The target is human cytochrome c oxidase assembly factor 8 (COA8): APERGAERRDTAPSGVSRFCPPRKSCHDWIGPPDKYSNLRPVHFYIPENESPLEQKLRKLRQETQEWNQQFWANQNLTFSKEKEEFIHSRLKTKGLGLRTESGQKATLNAEEMADFYKEFLSKNFQKHMYYNRDWYKRNFAITFFMGKVALERIWNKLKQKQKKRSN

The starting binder is an antibody Fv: VH: EVQLVESGGGLVQPGRSLRLSCAASGFTFSSYAMNWVRQAPGKGLEWVSYISGSGGSTSYADSVQGRFTISRDNGKNSLYLQMNSLRAEDTALYFCARDTEYGSWSFDYWGQGTMVTVSS VL: QSELTQPRSVSGSPGQSVTISCTGTSSNIGAGYEVHWYQQHPGKAPKLLISDNSNRPSGVPDRFSGSKSGNTASLTISGLQAEDEADYYCQSYDSSLDAYVFGTGTDVTVL

Here is the predicted structure of the unmutated complex.
Amino acid sequence: APERGAERRDTAPSGVSRFCPPRKSCHDWIGPPDKYSNLRPVHFYIPENESPLEQKLRKLRQETQEWNQQFWANQNLTFSKEKEEFIHSRLKTKGLGLRTESGQKATLNAEEMADFYKEFLSKNFQKHMYYNRDWYKRNFAITFFMGKVALERIWNKLKQKQKKRSN
Amino acid sequence: EVQLVESGGGLVQPGRSLRLSCAASGFTFSSYAMNWVRQAPGKGLEWVSYISGSGGSTSYADSVQGRFTISRDNGKNSLYLQMNSLRAEDTALYFCARDTEYGSWSFDYWGQGTMVTVSS
Amino acid sequence: QSELTQPRSVSGSPGQSVTISCTGTSSNIGAGYEVHWYQQHPGKAPKLLISDNSNRPSGVPDRFSGSKSGNTASLTISGLQAEDEADYYCQSYDSSLDAYVFGTGTDVTVL
Repeated sequence: APERGAERRDTAPSGVSRFCPPRKSCHDWIGPPDKYSNLRPVHFYIPENESPLEQKLRKLRQETQEWNQQFWANQNLTFSKEKEEFIHSRLKTKGLGLRTESGQKATLNAEEMADFYKEFLSKNFQKHMYYNRDWYKRNFAITFFMGKVALERIWNKLKQKQKKRSN
Repeated sequence: EVQLVESGGGLVQPGRSLRLSCAASGFTFSSYAMNWVRQAPGKGLEWVSYISGSGGSTSYADSVQGRFTISRDNGKNSLYLQMNSLRAEDTALYFCARDTEYGSWSFDYWGQGTMVTVSS
Repeated sequence: QSELTQPRSVSGSPGQSVTISCTGTSSNIGAGYEVHWYQQHPGKAPKLLISDNSNRPSGVPDRFSGSKSGNTASLTISGLQAEDEADYYCQSYDSSLDAYVFGTGTDVTVL
């Protein structure tokens, strides 16, 4: 049986499609896979005393997540749509119906489908190359801000310690 | 070379609508947040609206909230501003501007602007 | 909408230095948000001149420099030249408005 945290009283009912994060969480947390992109969203904690650096990091992570989800949702949709169109077109060219004699969807064999996969990869190569470059740029920026935030938090802890000792 | 070209400005009566466009080229459009900034004749710069690179997050100046809608089409490298219920105080040159979202929260490239005049 | 305060105008002779102030509040510059500067010649679009308080983008002459302390940022033009005659704007982010904010603008005149 799945373990339930002390802060969450119930499991989402079967058939619920929407993600429902805890009301008061002091931590980032990860939800179920998105229906279209198949990626798991991160829900970001916003502290009451969020610094400008912390805010910049959070917004950058949020936007990077949305950018990534949008890219893969669009690619997954395009892939599925173009695959069905390719199959339909090739079946039509062969004089075959969209369904077999048993009523199931007609398909193409692996050799025929290889033409689709080659065409799709070739057509989308440049798009994925730019995606990979941008992905690295975004992650470098995130790592840079994480370092700056870590240093800021260390500095703030030292100031708090110094204050307590002087009292 | 980064280029931003605004269009869609013109003369309109108060209460009417107008849609601005900004065509982007020379960079990966979807990787950058975009903004609209306006400048009334003889006046300073005023930020109007923001949209994230993905389009998932938007923000508006109080003066236009509820009347203007920013959007983008990353497939067409285009930014839009739908302006409804226009008022005389919306008269301005409207710039689209690229946001350096990765770090600075500054506007590193600007278009030449498109003029919107709201007058009876 | 909140604005950052700048002097209306500043003037100087060629070769002199001029400084433009940009004063904000505790919800923008005073909260620690960076200040950026733009130069706008008449009839032209603004151009990013200084980012992140003091960083000069490629192509910006080193006679332009920026700084920030407390609620106030400053743009200094050393060795003023005729082409520096333009309007100058500062810009930051305001957390209470969740909005970008511009300064009121400064007209720099070269005598």

The site spans two helical stretches of COA8, Pro52 to Gln70 and Tyr130 to Phe145. It is heavily charged, with basic Lys56, Lys59, Lys137 and Arg138 alongside acidic Glu63, Glu66 and Asp134. Binder residues carry H: (heavy) or L: (light), target residues have no prefix, and numbering is sequential along each chain. All structures and effects on binding here are a model's predictions, presumably reasonable but not measured.

## Variant 1

Aspartate goes in place of both H:Ser104, which grazes Lys56, and L:Glu34, which forms a salt bridge with it. Changed this way, the binder is predicted to bind less strongly.

L:Asp34 keeps the bridge and H:Asp104 adds little, while H:Gly103 loses its backbone hydrogen bond to Lys56, a plausible source of the cost.

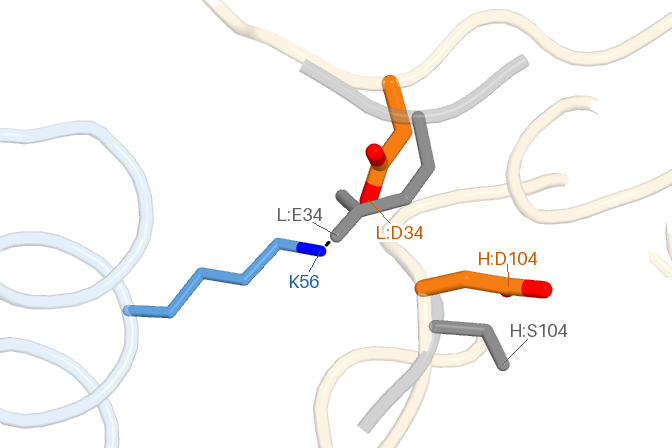
Aspartates in place of H:Ser104 and L:Glu34 near Lys56, with old side chains gray, new ones orange and target residues blue. Here and below, any dashes link polar atoms that lie close in one sampled model; the description keeps to bonds found in a majority of the models.

## Variant 2

Aspartate in place of L:Glu34, the Lys56 partner, comes with glutamate in place of L:Asp94, which has no lasting contact. My read of the prediction: probably a slight loss in affinity.

The bridge survives and L:Glu94 stays unengaged, so the contacts offer no explanation.

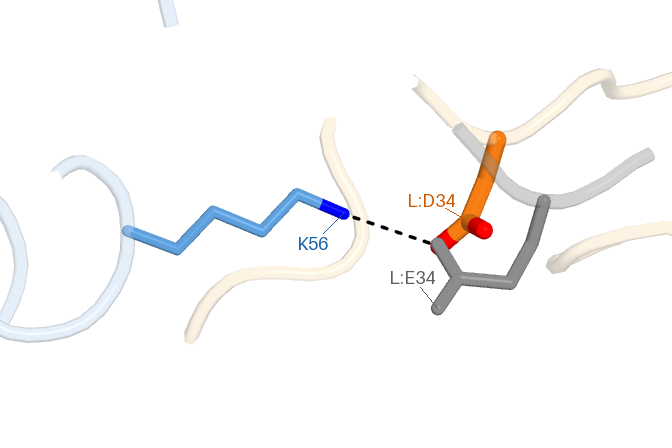
Aspartate in place of L:Glu34, beside Lys56.

## Variant 3

This has aspartate in place of L:Glu34 and L:Ser54, and tyrosine in place of L:Asp52. In the parent sequence, L:Glu34 pairs with Lys56, L:Asp52 brushes it, and L:Ser54 is free. Next to that sequence, the variant is modelled to bind far worse.

It cannot be placed reliably on the target. Bulky tyrosine may crowd Lys56, but that is a guess.

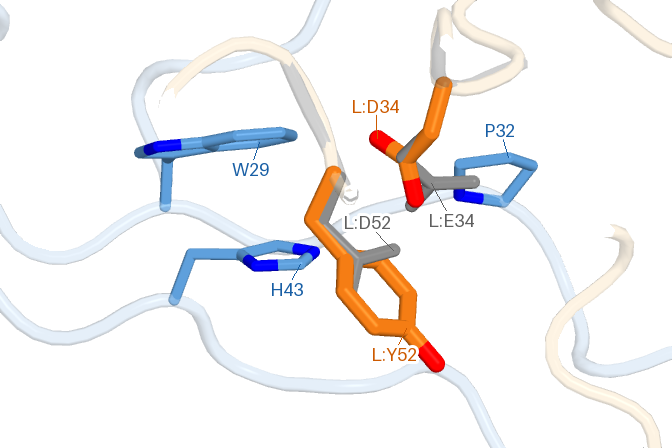
Aspartate in place of L:Glu34 and tyrosine in place of L:Asp52, with the parent overlaid on the new pose and Trp29, Pro32 and His43 drawn.

## Variant 4

Serine goes in place of H:Gly53, whose backbone bonds to Glu63, and glutamate in place of the unengaged H:Ser59. Phenylalanine replaces H:Tyr102, which lies against Lys137 and Arg138, and aspartate replaces L:Glu34 at Lys56. What follows for predicted binding is slight impairment.

H:Phe102 adds Leu60 and Ala141, and H:Glu101 leaves Glu63 to pair with Lys137, though close to acidic Asp134. Losing the backbone bond to Glu63 and L:Tyr33's packing against Gln55 may outweigh the gains.

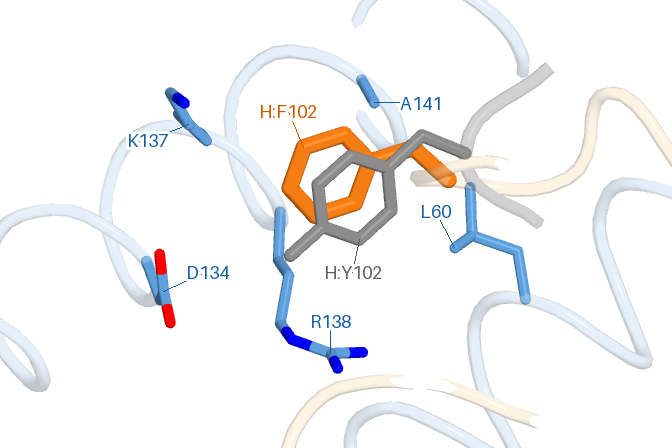
Phenylalanine in place of H:Tyr102, among Leu60, Lys137, Arg138 and Ala141.

## Variant 5

Glycine in place of H:Ala33, which makes no stable contact, joins aspartate in place of L:Glu34 at Lys56. The binder's computed hold is slightly weaker.

H:Gly33 stays clear of the target and the bridge persists. L:Tyr33 again loses its packing against Gln55, which may explain the dip.

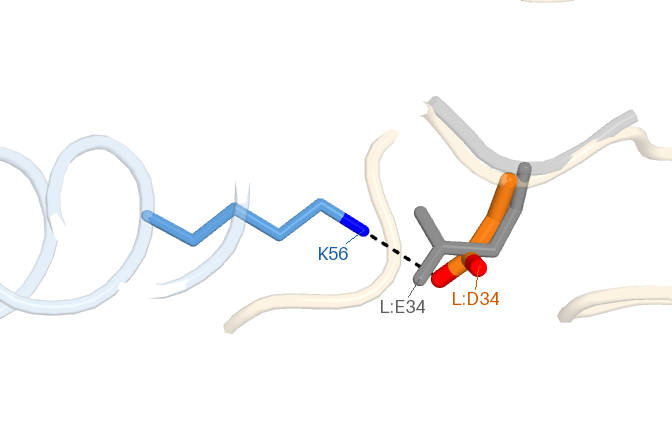
Aspartate in place of L:Glu34, with Lys56.

## Variant 6

Here glycine goes in place of the noncontacting H:Ala33, serine in place of H:Gly53, and leucine in place of H:Glu101. H:Gly53 bonds to Glu63 through its backbone, and H:Glu101 presses against the same residue. Introducing these changes is predicted to raise binding, and this becomes the parent sequence.

H:Leu101 rests against Lys137 and Arg138. H:Ser53 loses the backbone bond, but H:Tyr50 and H:Ser52 gain contacts with Glu63, and the H:Ser104 backbone bonds to Lys56. Leucine probably removes repulsion between acids while suiting the hydrocarbon stems of lysine and arginine, although its effect is not isolated.

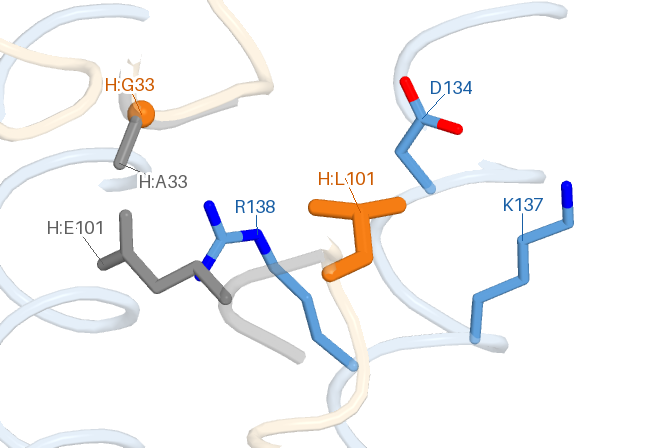
Leucine in place of H:Glu101 and glycine in place of H:Ala33, with the parent overlaid on the new pose and Asp134, Lys137 and Arg138 drawn.

## Variant 7

Alanine returns in place of the noncontacting H:Gly33, and glutamate in place of H:Leu101, which touches Lys137 and Arg138. Aspartate replaces L:Glu34 at Lys56. So changed, the binder is expected to bind far less strongly.

No dependable binding pose emerges. Renewed repulsion may contribute, but variant 4 docks with these same residues, so it cannot be the whole story.

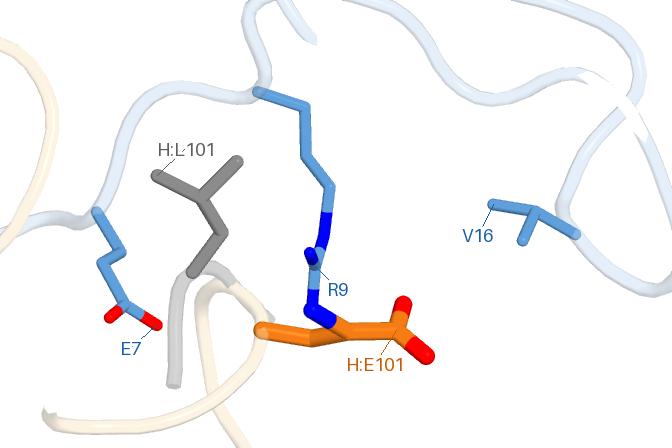
Glutamate in place of H:Leu101, with the parent overlaid on the new pose and Glu7, Arg9 and Val16 drawn.

## Variant 8

The only change is glutamate in place of L:Asp98, which forms a salt bridge with Lys59. My read: probably no real difference in predicted affinity, so the parent sequence stays.

L:Glu98 loses the bridge, while elsewhere a few contacts lapse and H:Tyr102 gains a hydrogen bond to Lys137. This bridge looks dispensable.

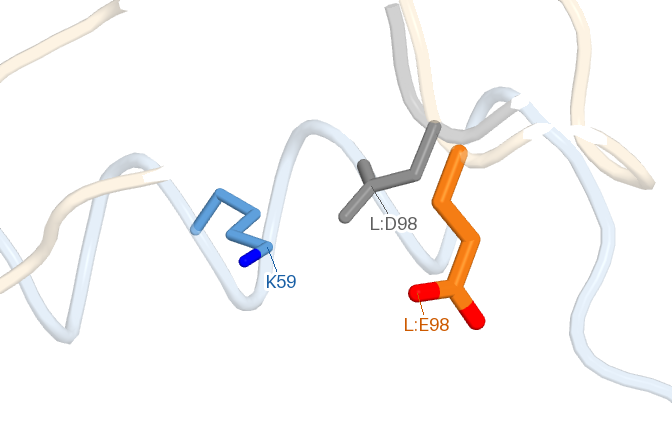
Glutamate in place of L:Asp98, with Lys59.

## Variant 9

Lysine goes in place of the unengaged H:Arg98, phenylalanine in place of H:Tyr102, now against Lys137 and Ala141, and aspartate in place of L:Glu34 at Lys56. Next to the parent sequence, predicted binding is worse.

H:Phe102 adds Leu60, L:Asp34 keeps the bridge, and H:Ser53 bonds to Glu63. The cost may lie in contacts lost elsewhere: H:Ser52 with Glu63, H:Ser104 with Lys56, and H:Trp105 with Gln55.

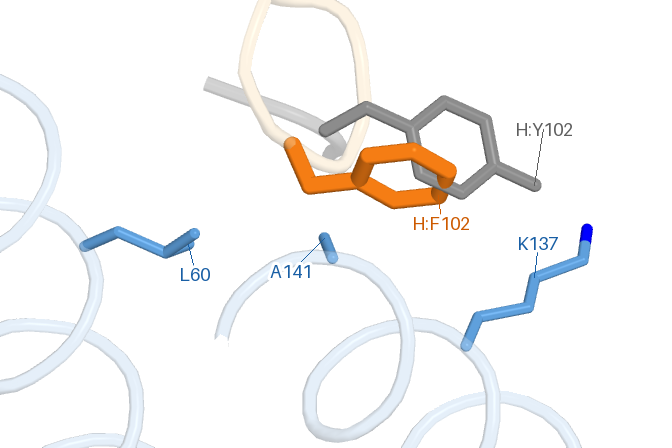
Phenylalanine in place of H:Tyr102, with Leu60, Lys137 and Ala141.

## Variant 10

Glutamate in place of the free H:Ser59 accompanies phenylalanine in place of H:Tyr102, which meets Lys137 and Ala141. What follows for computed binding is no net effect, and neither is kept.

H:Glu59 pairs with Lys59, and H:Phe102 adds Leu60 and Arg138. These gains may be cancelled as H:Leu101 leaves Lys137 and L:Tyr93 loses its hydrogen bond to Gln55.

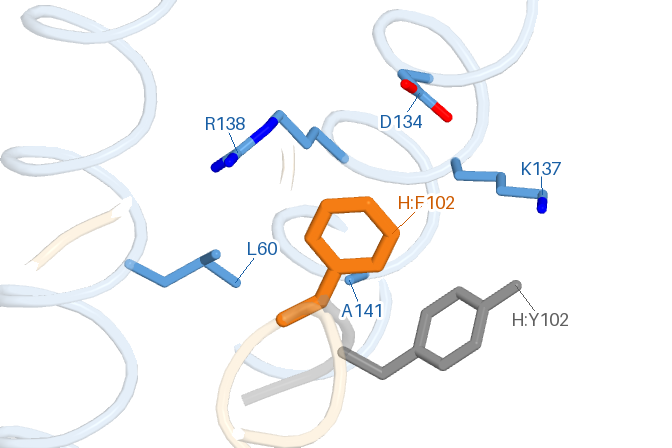
Phenylalanine in place of H:Tyr102, near Leu60, Lys137, Arg138 and Ala141.

## Variant 11

Phenylalanine in place of H:Tyr102, at Lys137 and Ala141, now comes with tyrosine in place of H:Ser104, whose backbone bonds to Lys56. The modelled hold is essentially unchanged, and the parent sequence stands.

H:Phe102 keeps both partners, suggesting that the ring matters more than the hydroxyl. H:Tyr104 only skims Lys56, but closer packing by L:Glu34 may compensate.

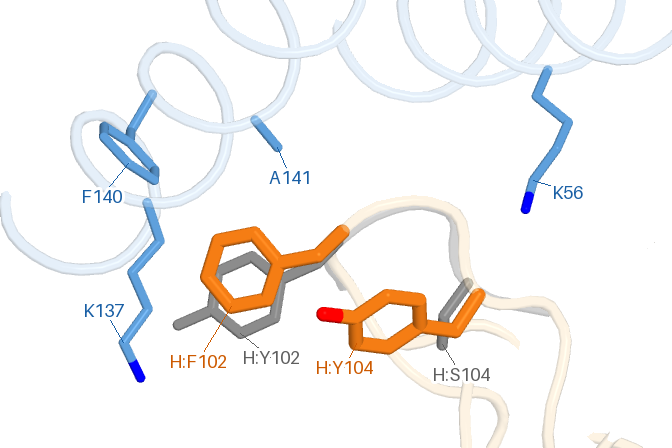
Phenylalanine in place of H:Tyr102 and tyrosine in place of H:Ser104, with Lys56, Lys137 and Ala141.

## Variant 12

Tyrosine goes in place of H:Thr100, phenylalanine in place of H:Tyr102, and glycine in place of L:Ala99. Only H:Tyr102 has steady partners, Lys137 and Ala141. Introducing these is expected to raise binding slightly, and all three carry forward.

H:Phe102 adds Arg138, while H:Ser104 loses its bond to Lys56. H:Tyr100 and L:Gly99 stay off the target, so any contribution is presumably through loop shape.

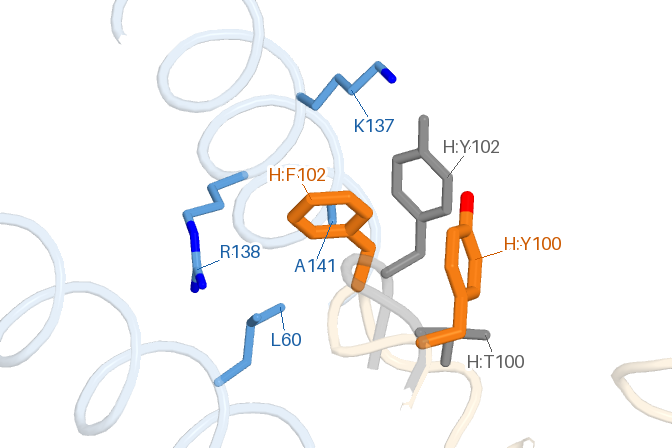
Phenylalanine in place of H:Tyr102 and tyrosine in place of H:Thr100, with Leu60, Lys137, Arg138 and Ala141.

## Variant 13

Glutamate goes in place of H:Ser59 and lysine in place of H:Arg98, both unengaged, with aspartate in place of L:Glu34 at Lys56. With these changes the binder is predicted to bind more strongly, and it becomes the parent sequence.

Lys56 now forms salt bridges with both L:Asp34 and L:Asp52, a likely source of the gain. H:Lys98 stays unengaged, and H:Glu59 merely brushes Lys59, which loses its bridge to L:Asp98. Since L:Asp34 also appears in many losing variants, any benefit seems to depend on the surrounding sequence.

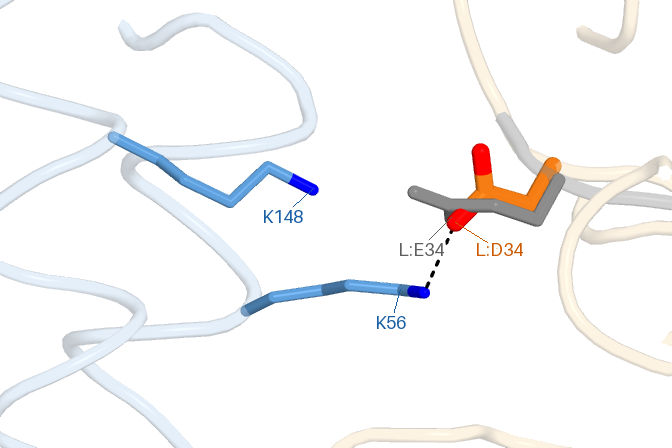
Aspartate in place of L:Glu34, with Lys56 and Lys148.

## Variant 14

Histidine goes in place of H:Ser52, which sits against Glu63, and serine in place of L:Tyr93, which hydrogen bonds to Lys59. My read of the model: probably a large loss in affinity.

The pose is too uncertain to interpret. Histidine may be too big beside Glu63, or serine too short to reach Lys59.

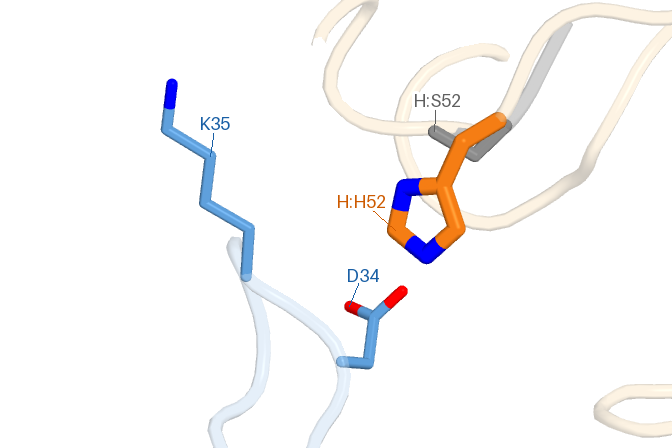
Histidine in place of H:Ser52, with the parent overlaid on the new pose and the target's Asp34 and Lys35 drawn.

## Variant 15

Glutamine goes in place of H:Ser104, which grazes Lys56, and valine in place of L:Tyr33, which covers Pro52 and Gln55 and hydrogen bonds to the latter. Next to the parent sequence, this variant is computed to bind worse.

H:Gln104 settles against Lys56, but L:Val33 reaches only Pro52, and H:Phe102 slips off Lys137 and Arg138. The lost aromatic contacts probably outweigh the gains, which include a bridge from H:Glu59 to Lys59.

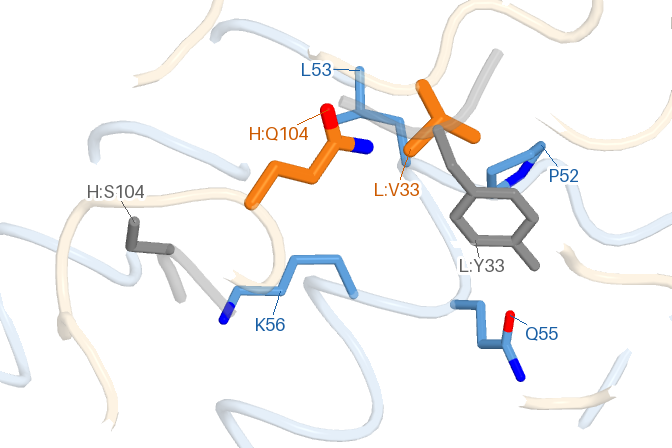
Valine in place of L:Tyr33 and glutamine in place of H:Ser104, with Pro52, Gln55 and Lys56.

## Overall picture

The best design is variant 13, which includes the changes from variants 6 and 12 and is predicted to bind far better than the start, with a confidently modelled interface: VH: EVQLVESGGGLVQPGRSLRLSCAASGFTFSSYGMNWVRQAPGKGLEWVSYISSSGGSTEYADSVQGRFTISRDNGKNSLYLQMNSLRAEDTALYFCAKDYLFGSWSFDYWGQGTMVTVSS VL: QSELTQPRSVSGSPGQSVTISCTGTSSNIGAGYDVHWYQQHPGKAPKLLISDNSNRPSGVPDRFSGSKSGNTASLTISGLQAEDEADYYCQSYDSSLDGYVFGTGTDVTVL

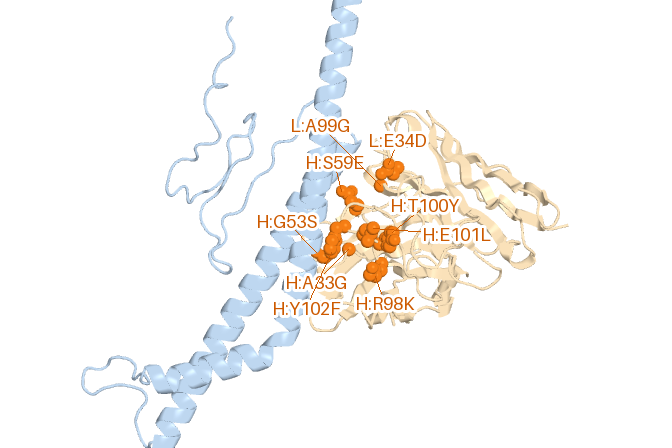
The final complex, with the target pale blue, the binder pale orange and side chains that differ from the start as orange spheres.

The predictions favor treating the target's basic residues in two ways. Lys56 takes acidic partners, L:Asp34 and L:Asp52, plus the H:Gly103 backbone. Near Lys137 and Arg138, the favored residues are nonpolar: leucine at H:101 and an aromatic ring at H:102.

They also favor keeping the aromatics L:Tyr33, L:Tyr93 and H:Trp105 along the stretch from Pro52 to Lys59. Small polar serines at H:31 and H:52 to H:54, supported by H:Tyr50 and H:Asn74, suit the surface around Glu63, Gln70, Asp134 and Arg138.

The warnings come from combined changes and are tentative, but the predictions argue against acids at H:101 or H:104, bulky rings at H:52 or L:52, and small side chains in place of L:Tyr33 or L:Tyr93.